# Mutating a minibinder against SdhE

The target was the bacterial FAD assembly factor SdhE.

Target sequence: MTTEAELNRLKWQCRRGMLELDLFLQNFLEGSYNKLPQKDQGLFAELLSNTDQDLYAWLTGQEEPSNEAFKRMVKLIRQQPKTIF

Starting binder: GEYEYYAEAQVLKRKGKPEAVRVWVPVPVKKSVKEAFKEAIRIGKKLAKKAFKEEIGDDKKIKGEFKLKYKEYDPKTNEVYVNIEFELKEDQ

This is the structural model for those sequences.
């Protein structure tokens, strides 16, 4: 029950209303988030507090984050196989 | 009700600086989905603006713009969900 509420919060934070962004973030949440160390789970949640503009540029490879931890997290997300929705 | 609504604000940063607040608003359908969307949008705008003031500030004439990021109806729960952003307009 508590896990469902926590997962619902992450689900709405991952949904940005942009198809490509939503695929990156939702695929990662569904397939990889639970397997992360607790530190990296917190880092993913922190990454979600960036604007859609920044996230799109990072996840599509147009820019890299200057934050070194975000740079690593973005690489993890980009390495995920895409899921067809 | 007293169950798990996540009508809460998320501060969004651009290049490390707070720039917007986004809220997620779930609303049960009572009369129609259309009316529930209208109510969720009304609630979301109110909450986003309030949270923006609290989290980003109100020191000067702060200009912002509402964006409806998405809306969705879930027939399993009979609820609508809206995601509304109040984004800082640059340059004062």
């Amino acid at each position: 029950m508590t896990t469902e509420a926590e997962l619902n919060r992450l689900k709405w934070q991952c949904r940005r209303g942009m198809l490509e962004l939503d695929l990156f973030l939702q695929n990662f949440l569904e397939g990889s988030y639970n397997k992360l160390p607790q530190k990296d789970q917190g880092l993913f949640a922190e990454l979600l507090s960036n604007t859609d503009q920044d996230l799109y540029a990072w996840l599509t490879g147009q820019e890299e984050p200057s934050n070194e931890a975000f740079k690593r997290m973005v690489k993890l997300i980009r390495q995920q196989p895409k899921t067809i929705f | 009700g007293e169950y798990e609504y996540y009508a809460e604000a998320q501060v969004l940063k651009r290049k490390g600086k707070p720039e917007a607040v986004r809220v997620w608003v779930p609303v049960p359908v009572k009369k129609s989905v259309k009316e529930a969307f209208k109510e969720a949008i009304r609630i979301g705008k109110k909450l986003a603006k309030k949270a923006f003031k609290e989290e980003i500030g109100d020191d000067k004439k702060i200009k912002g713009e509402f964006k409806l990021k998405y809306k969705e109806y879930d027939p399993k729960t009979n609820e609508v969900y809206v995601n509304i952003e109040f984004e800082l307009k640059e340059d004062q």

All structures and effects on binding were computed by a prediction model, not measured.

## 1. E4D+E8R+L12F

E4D+E8R+L12F had far lower predicted affinity than the starting design, which remained the current lead. On the binder's first strand, Glu8 had rested against target Trp12, and Leu12 against target Ser49 and Thr51; loop residue Glu4 had no lasting contact. The mutant could not be placed reliably, so its contacts were unknown, and neither the charge reversal nor the bulkier ring could be singled out.

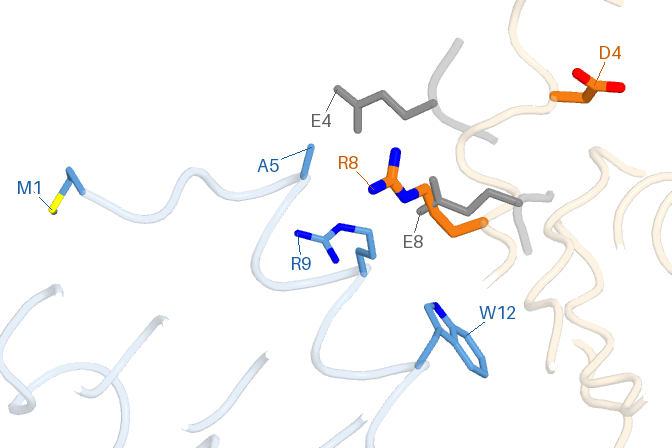
E8R and E4D with target Met1, Ala5, Arg9 and Trp12; old side chains are gray, new ones orange and target residues blue. In every panel, a dashed line is a polar contact in that particular model; the text goes by what most predictions agree on, which may be fewer bonds.

## 2. Y6K+R14E+K15A

The modelled interaction became much weaker with Y6K+R14E+K15A. Binder Arg14, ending the first strand, had hydrogen-bonded to target Gln53 and formed a salt bridge with Asp54, while neighbouring Lys15 paired with target Asp54 and Glu63. Glu14 instead put a negative charge beside Asp54, and Ala15 lost contact. Position 6 engaged the target in neither form. This acidic patch probably prefers positive partners.

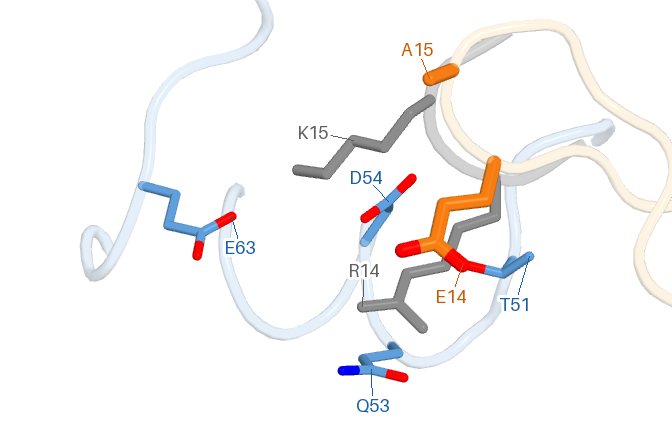
R14E and K15A beside target Thr51, Gln53, Asp54 and Glu63.

## 3. Q10Y+K13R+R14L

Predicted affinity fell sharply with Q10Y+K13R+R14L, and no dependable binding mode emerged. Binder Gln10 had lain against target Trp12 and Gln13 and hydrogen-bonded to the Leu48 backbone. Binder Lys13 had bonded backbone to backbone with target Ser49 and Thr51, which arginine could in principle also do. Likelier causes were the bulk of Tyr10 or the inability of Leu14 to form a salt bridge with target Asp54.

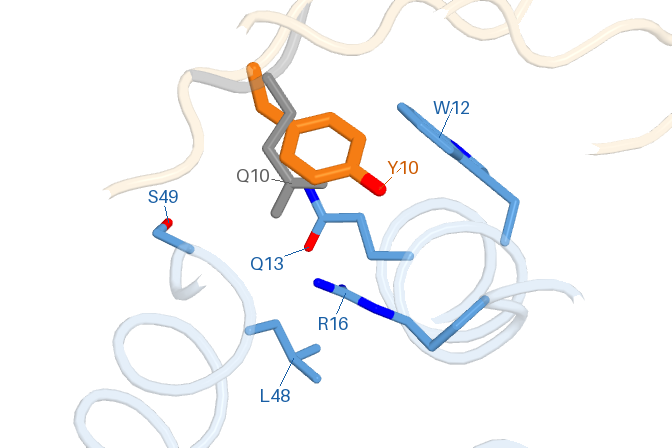
Q10Y among target Trp12, Gln13, Arg16, Leu48 and Ser49.

## 4. R22Q+E72D

R22Q+E72D raised predicted affinity and became the current lead. On the binder's second strand, Arg22 had formed a salt bridge with target Asp52 but sat near the like charge of target Arg16. Neutral Gln22 hydrogen-bonded to Asp52, plausibly keeping a partner while shedding repulsion. On the third strand, Asp72 preserved the salt bridge from Glu72 to target Arg15.

Elsewhere, binder Tyr6 met target Trp12, and binder Glu8 and Trp24 gained hydrogen bonds to target Gln13 and the Trp12 backbone, respectively. Binder Lys13 lost its bond to target Thr51, and Lys15 its salt bridge to target Asp54.

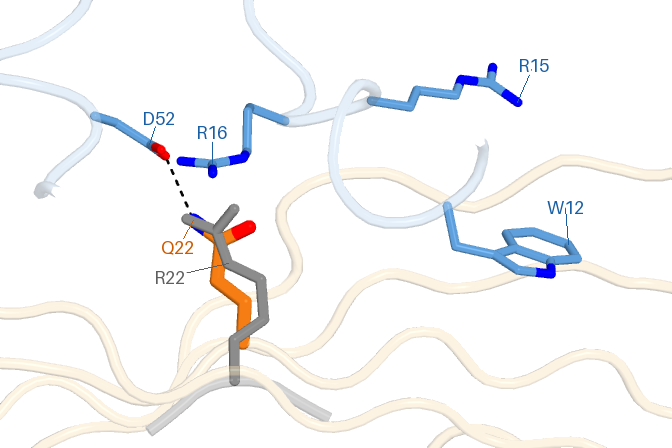
R22Q with target Trp12, Arg15, Arg16 and Asp52.

## 5. Y6I+K69E

With Y6I+K69E, the modelled interaction was far weaker than in the current lead. Binder Tyr6 had touched target Trp12, and third-strand Lys69 had lain along target Arg16 while pairing with Asp52. The mutant's placement was uncertain, but a glutamate facing Asp52 would be expected to turn attraction into repulsion.

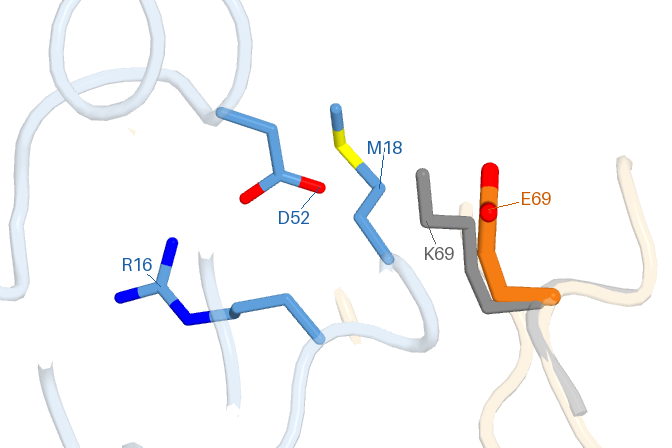
K69E, laid onto the earlier design's pose, with target Arg16, Met18 and Asp52.

## 6. R14K+E85Q+E87D

R14K+E85Q+E87D strengthened the modelled interaction, and all three mutations were carried forward. Binder Lys14 kept the salt bridge to target Asp54, though not arginine's packing against it. On the fourth strand, Glu85 had held a negative charge near target Asp52, whereas neutral Gln85 only grazed it. Position 87 had no persistent contact before or after. Relief of repulsion may explain the gain, which came although binder Tyr6 left target Trp12 and Glu8 lost its hydrogen bond to target Gln13.

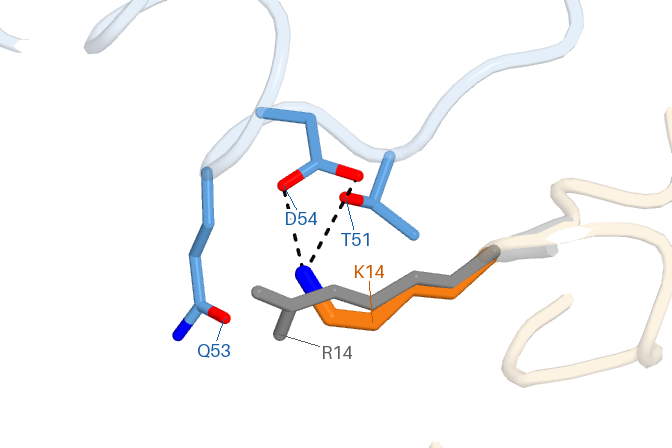
R14K beside target Thr51, Gln53 and Asp54.

## 7. Q10R+D72E

Q10R+D72E gave much lower predicted affinity. Binder Gln10 had touched target Gln13 and bonded to the Leu48 backbone. Arg10 hydrogen-bonded to target Gln13, Ser49 and the Ala45 backbone and leaned on Leu48 and Ser49, but brought its charge close to target Arg16. Binder Glu72 kept the salt bridge to target Arg15 without aspartate's packing, and binder Tyr70 replaced Lys69 against Arg16. Repulsion may have outweighed the new hydrogen bonds.

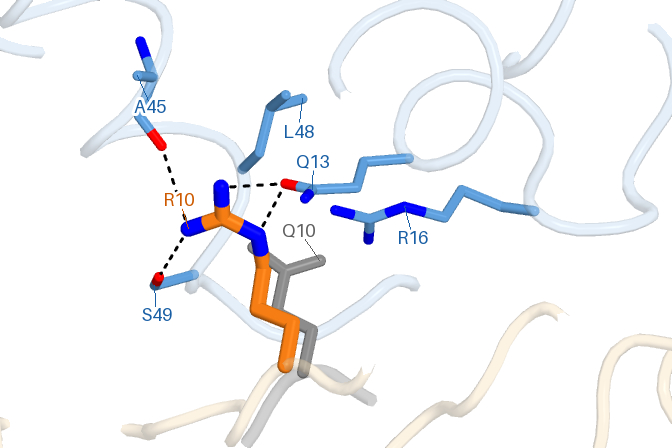
Q10R among target Gln13, Arg16, Ala45, Leu48 and Ser49.

## 8. A9M+Q10I+A51K

Predicted affinity was higher with A9M+Q10I+A51K, which became the current lead. Binder Ile10 gave up glutamine's hydrogen bond and nestled against target Gln13, Leu48 and Ser49. Isoleucine suits a strand and may have fitted this patch better, though its effect was not isolated. Binder Met9 only brushed Gln13, and helix position 51 stayed out of the interface. Binder Ala7 gained contact with target Trp12 as Pro26 lost it, and binder Glu8 settled against Gln13 with a hydrogen bond.

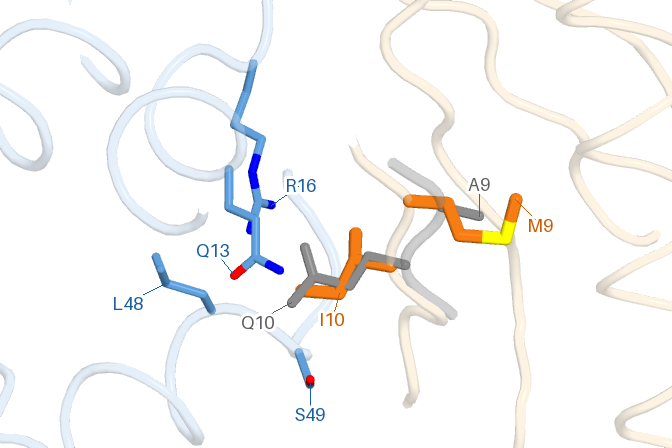
Q10I and A9M with target Gln13, Arg16, Leu48 and Ser49.

## 9. E19P+N83D

E19P+N83D greatly weakened the modelled interaction and left no trustworthy complex. Binder Glu19 had rested on target Thr51, and fourth-strand Asn83 had lightly touched target Arg15 and Arg16. Proline lacks a backbone NH and may have disturbed the second strand. Aspartate near two arginines looks favourable, so the contacts alone did not explain the loss.

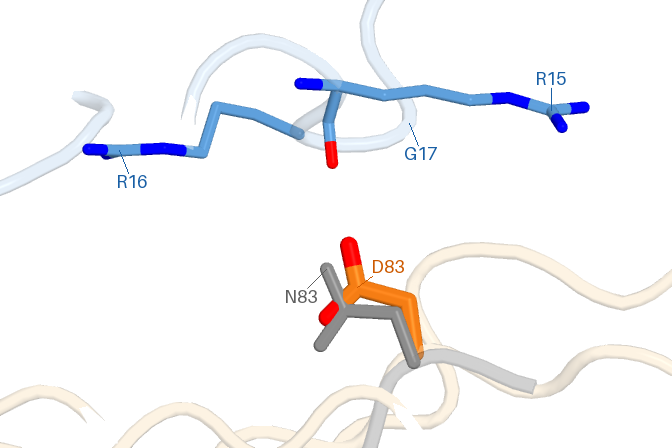
N83D, superimposed on the earlier design's pose, with target Arg15, Arg16 and Gly17.

## 10. I10Q+W24M+Q92D

The I10Q+W24M+Q92D mutant had far lower predicted affinity. On the second strand, binder Trp24 had covered target Trp12 and Gln13 and hydrogen-bonded to the backbones of Trp12 and Arg15; Met24 retained only the packing against Trp12. Binder Gln10 touched Trp12 and bonded to Gln13 but lacked isoleucine's contacts with target Leu48 and Ser49. Terminal position 92 remained uninvolved.

Binder Ala7 and Glu8 let go of target Trp12 and Gln13, respectively, while Glu8 and Met9 picked up target Arg9. Those new polar contacts apparently could not make up for the losses.

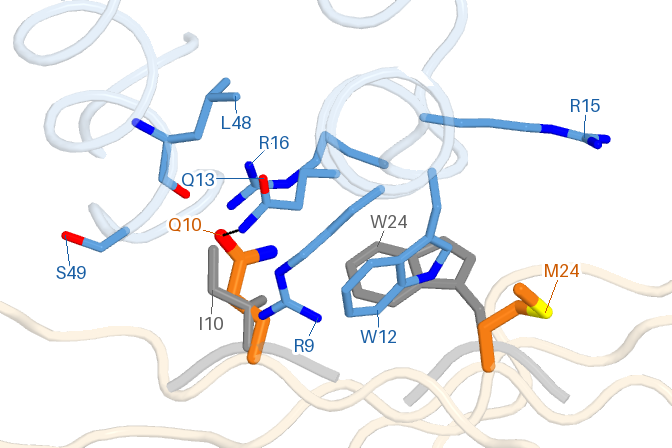
I10Q and W24M with target Arg9, Trp12, Gln13, Arg15, Leu48 and Ser49.

## 11. Q22E+K69R+Y81A

Q22E+K69R+Y81A made the modelled interaction much weaker, with no well-defined arrangement of the chains. Binder Gln22 and Lys69 had both engaged target Asp52, and fourth-strand Tyr81 had pressed against target Trp12. Glu22 might repel Asp52, and Ala81 removed an aromatic surface. Arg69 kept the charge but altered its shape, so any of the three could have contributed.

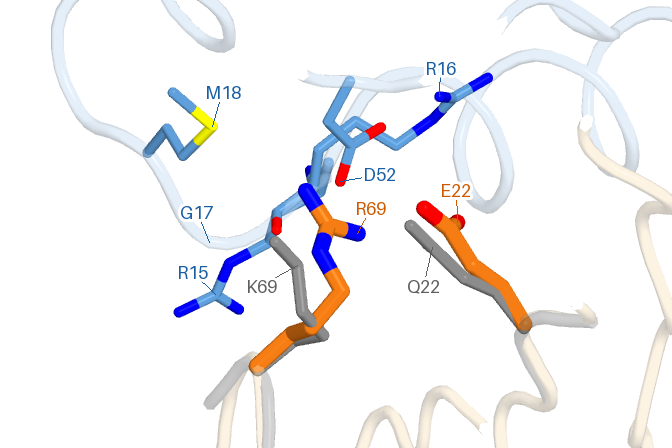
K69R and Q22E, laid onto the earlier design's pose, with target Arg15, Arg16, Gly17, Met18 and Asp52.

## 12. E8Q+V11T+K69L

Predicted affinity dropped steeply for E8Q+V11T+K69L. In the current lead, Glu8 lay against target Arg9, Trp12 and Gln13, while Val11 scarcely reached target Ser49. The mutant's contacts could not be established, but Leu69 cannot reproduce lysine's salt bridge to target Asp52. As in mutant 5, losing that pair was a plausible cause.

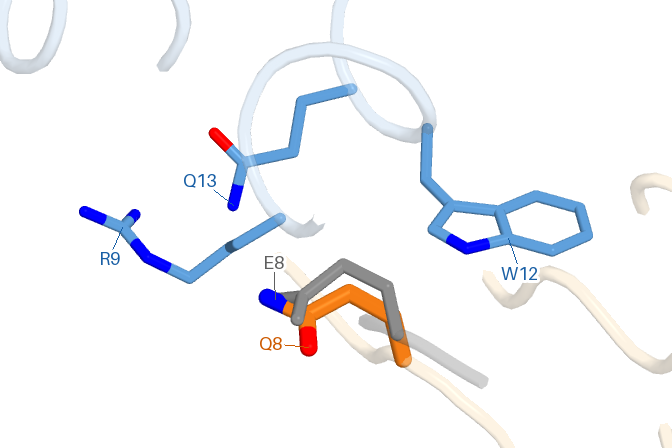
E8Q, overlaid on the earlier design's pose, with target Arg9, Trp12 and Gln13.

## 13. L12N+W24F+N83R

L12N+W24F+N83R produced a far weaker modelled interaction and no reliable pose. Binder Leu12 had spanned target Ser49, Asn50 and Thr51, and asparagine offers less nonpolar surface. Phe24 has a smaller ring than tryptophan and no side-chain hydrogen-bond donor. Arg83 would add positive charge near target Arg15 and Arg16. These possible costs could not be separated.

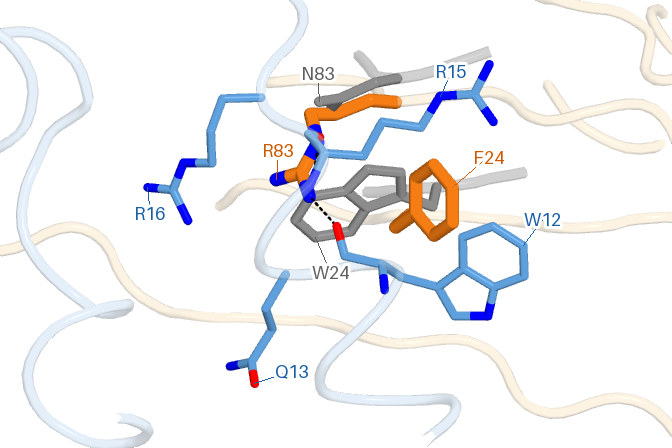
W24F and N83R with target Trp12, Gln13, Arg15 and Arg16.

## 14. I10V+Y70E+Q85R

With I10V+Y70E+Q85R, predicted affinity was much lower and the binder's position unresolved. Valine offers less surface than binder Ile10 had presented to target Gln13, Leu48 and Ser49. Y70E removed a third-strand ring that had lain over target Arg15 and Gly17. Arg85 might have attracted target Asp52, which Gln85 had skimmed, so lost packing seemed the likelier problem.

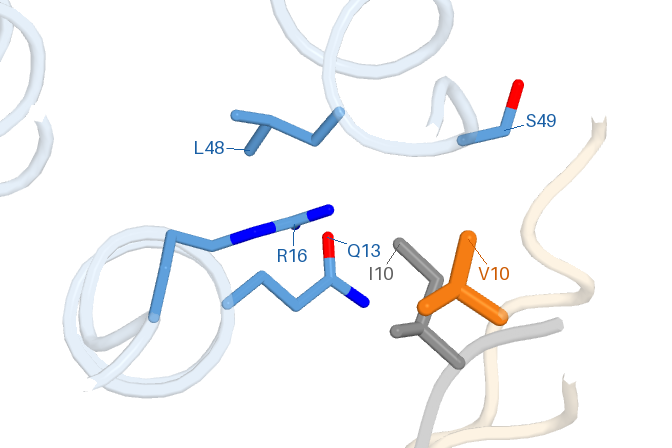
I10V among target Gln13, Arg16, Leu48 and Ser49.

## 15. K14R+Q22R

K14R+Q22R, which restored two starting residues, weakened the modelled interaction greatly. Binder Arg14 kept the salt bridge to target Asp54, packed against it and added a hydrogen bond to Gln53. Binder Arg22 lost glutamine's bond to target Asp52 and pressed against the like-charged target Arg16. Binder Ala7 also parted from target Trp12, and Glu8 from target Gln13. Together with mutant 4, this suggested that positive charge is poorly suited to position 22.

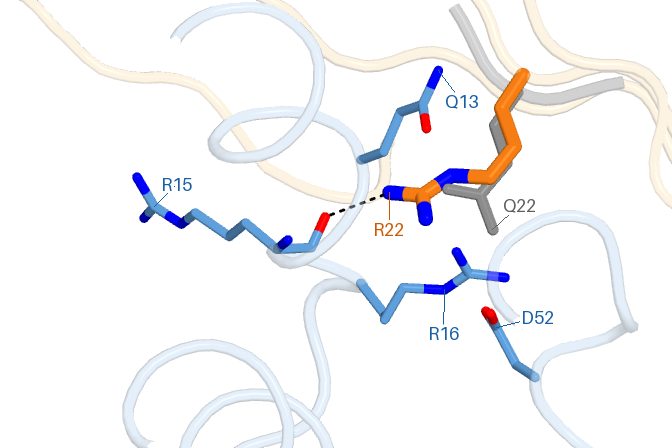
Q22R with target Gln13, Arg15, Arg16 and Asp52.

## 16. K13N+Y81E

K13N+Y81E lowered predicted affinity by a wide margin, and the docking was uncertain. Binder Lys13 had bonded to target Ser49 through the backbone, which asparagine retains, although it favours strands less. Glu81 replaced the ring that had met target Trp12 with a charge. As in mutant 11, losing that aromatic contact may have mattered.

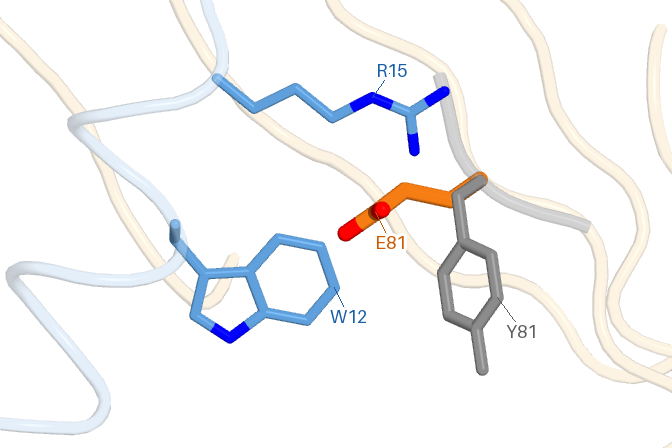
Y81E, laid onto the earlier design's pose, with target Trp12 and Arg15.

## 17. E8H+W24F+Q85R

The modelled interaction was far weaker for E8H+W24F+Q85R, which yielded no convincing complex. Binder Glu8 and Trp24 had both contacted target Trp12 and Gln13, whereas Gln85 was peripheral. His8 removed a negative charge near target Arg9, and Phe24 again removed the indole. Disruption around target Trp12 was a reasonable but unconfirmed explanation.

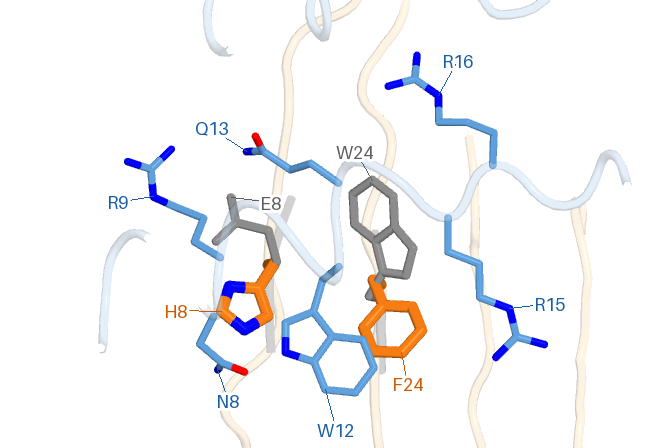
E8H and W24F with target Asn8, Arg9, Trp12, Gln13, Arg15 and Arg16.

## Final design

The best design was mutant 8, carrying A9M+Q10I+R14K+R22Q+A51K+E72D+E85Q+E87D. Its interface was confidently modelled, and its predicted affinity was far higher than that of the starting design.

Final binder: GEYEYYAEMIVLKKKGKPEAVQVWVPVPVKKSVKEAFKEAIRIGKKLAKKKFKEEIGDDKKIKGEFKLKYKDYDPKTNEVYVNIQFDLKEDQ

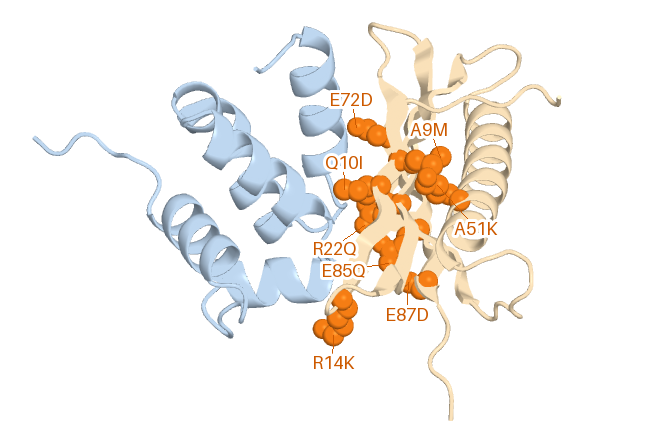
The final complex, with the target pale blue, the binder pale orange and side chains that differ from the start as orange spheres.

## What SdhE wants from a binder

Mutations always came in groups, so these preferences are inferences. The predictions favoured aromatic binder residues around target Trp12 and Arg15, namely Trp24, Tyr70 and Tyr81, supported by Ala7 and Glu8. Along the first strand, they favoured aliphatic Ile10 and Leu12 against the target's Leu48 to Thr51 stretch, with a backbone hydrogen bond from position 13 to target Ser49.

They also favoured locally matched charges: binder Lys14 for target Asp54, Lys69 for target Asp52, and Asp72 for target Arg15. Neutral glutamine suited position 22, close to both target Arg16 and Asp52, and position 85 beside Asp52. Changes to avoid were acids at binder positions 14, 22 or 69, arginine at 10 or 22, replacement of Glu8 or Leu12, and shrinking or removing the rings at 24, 70 and 81.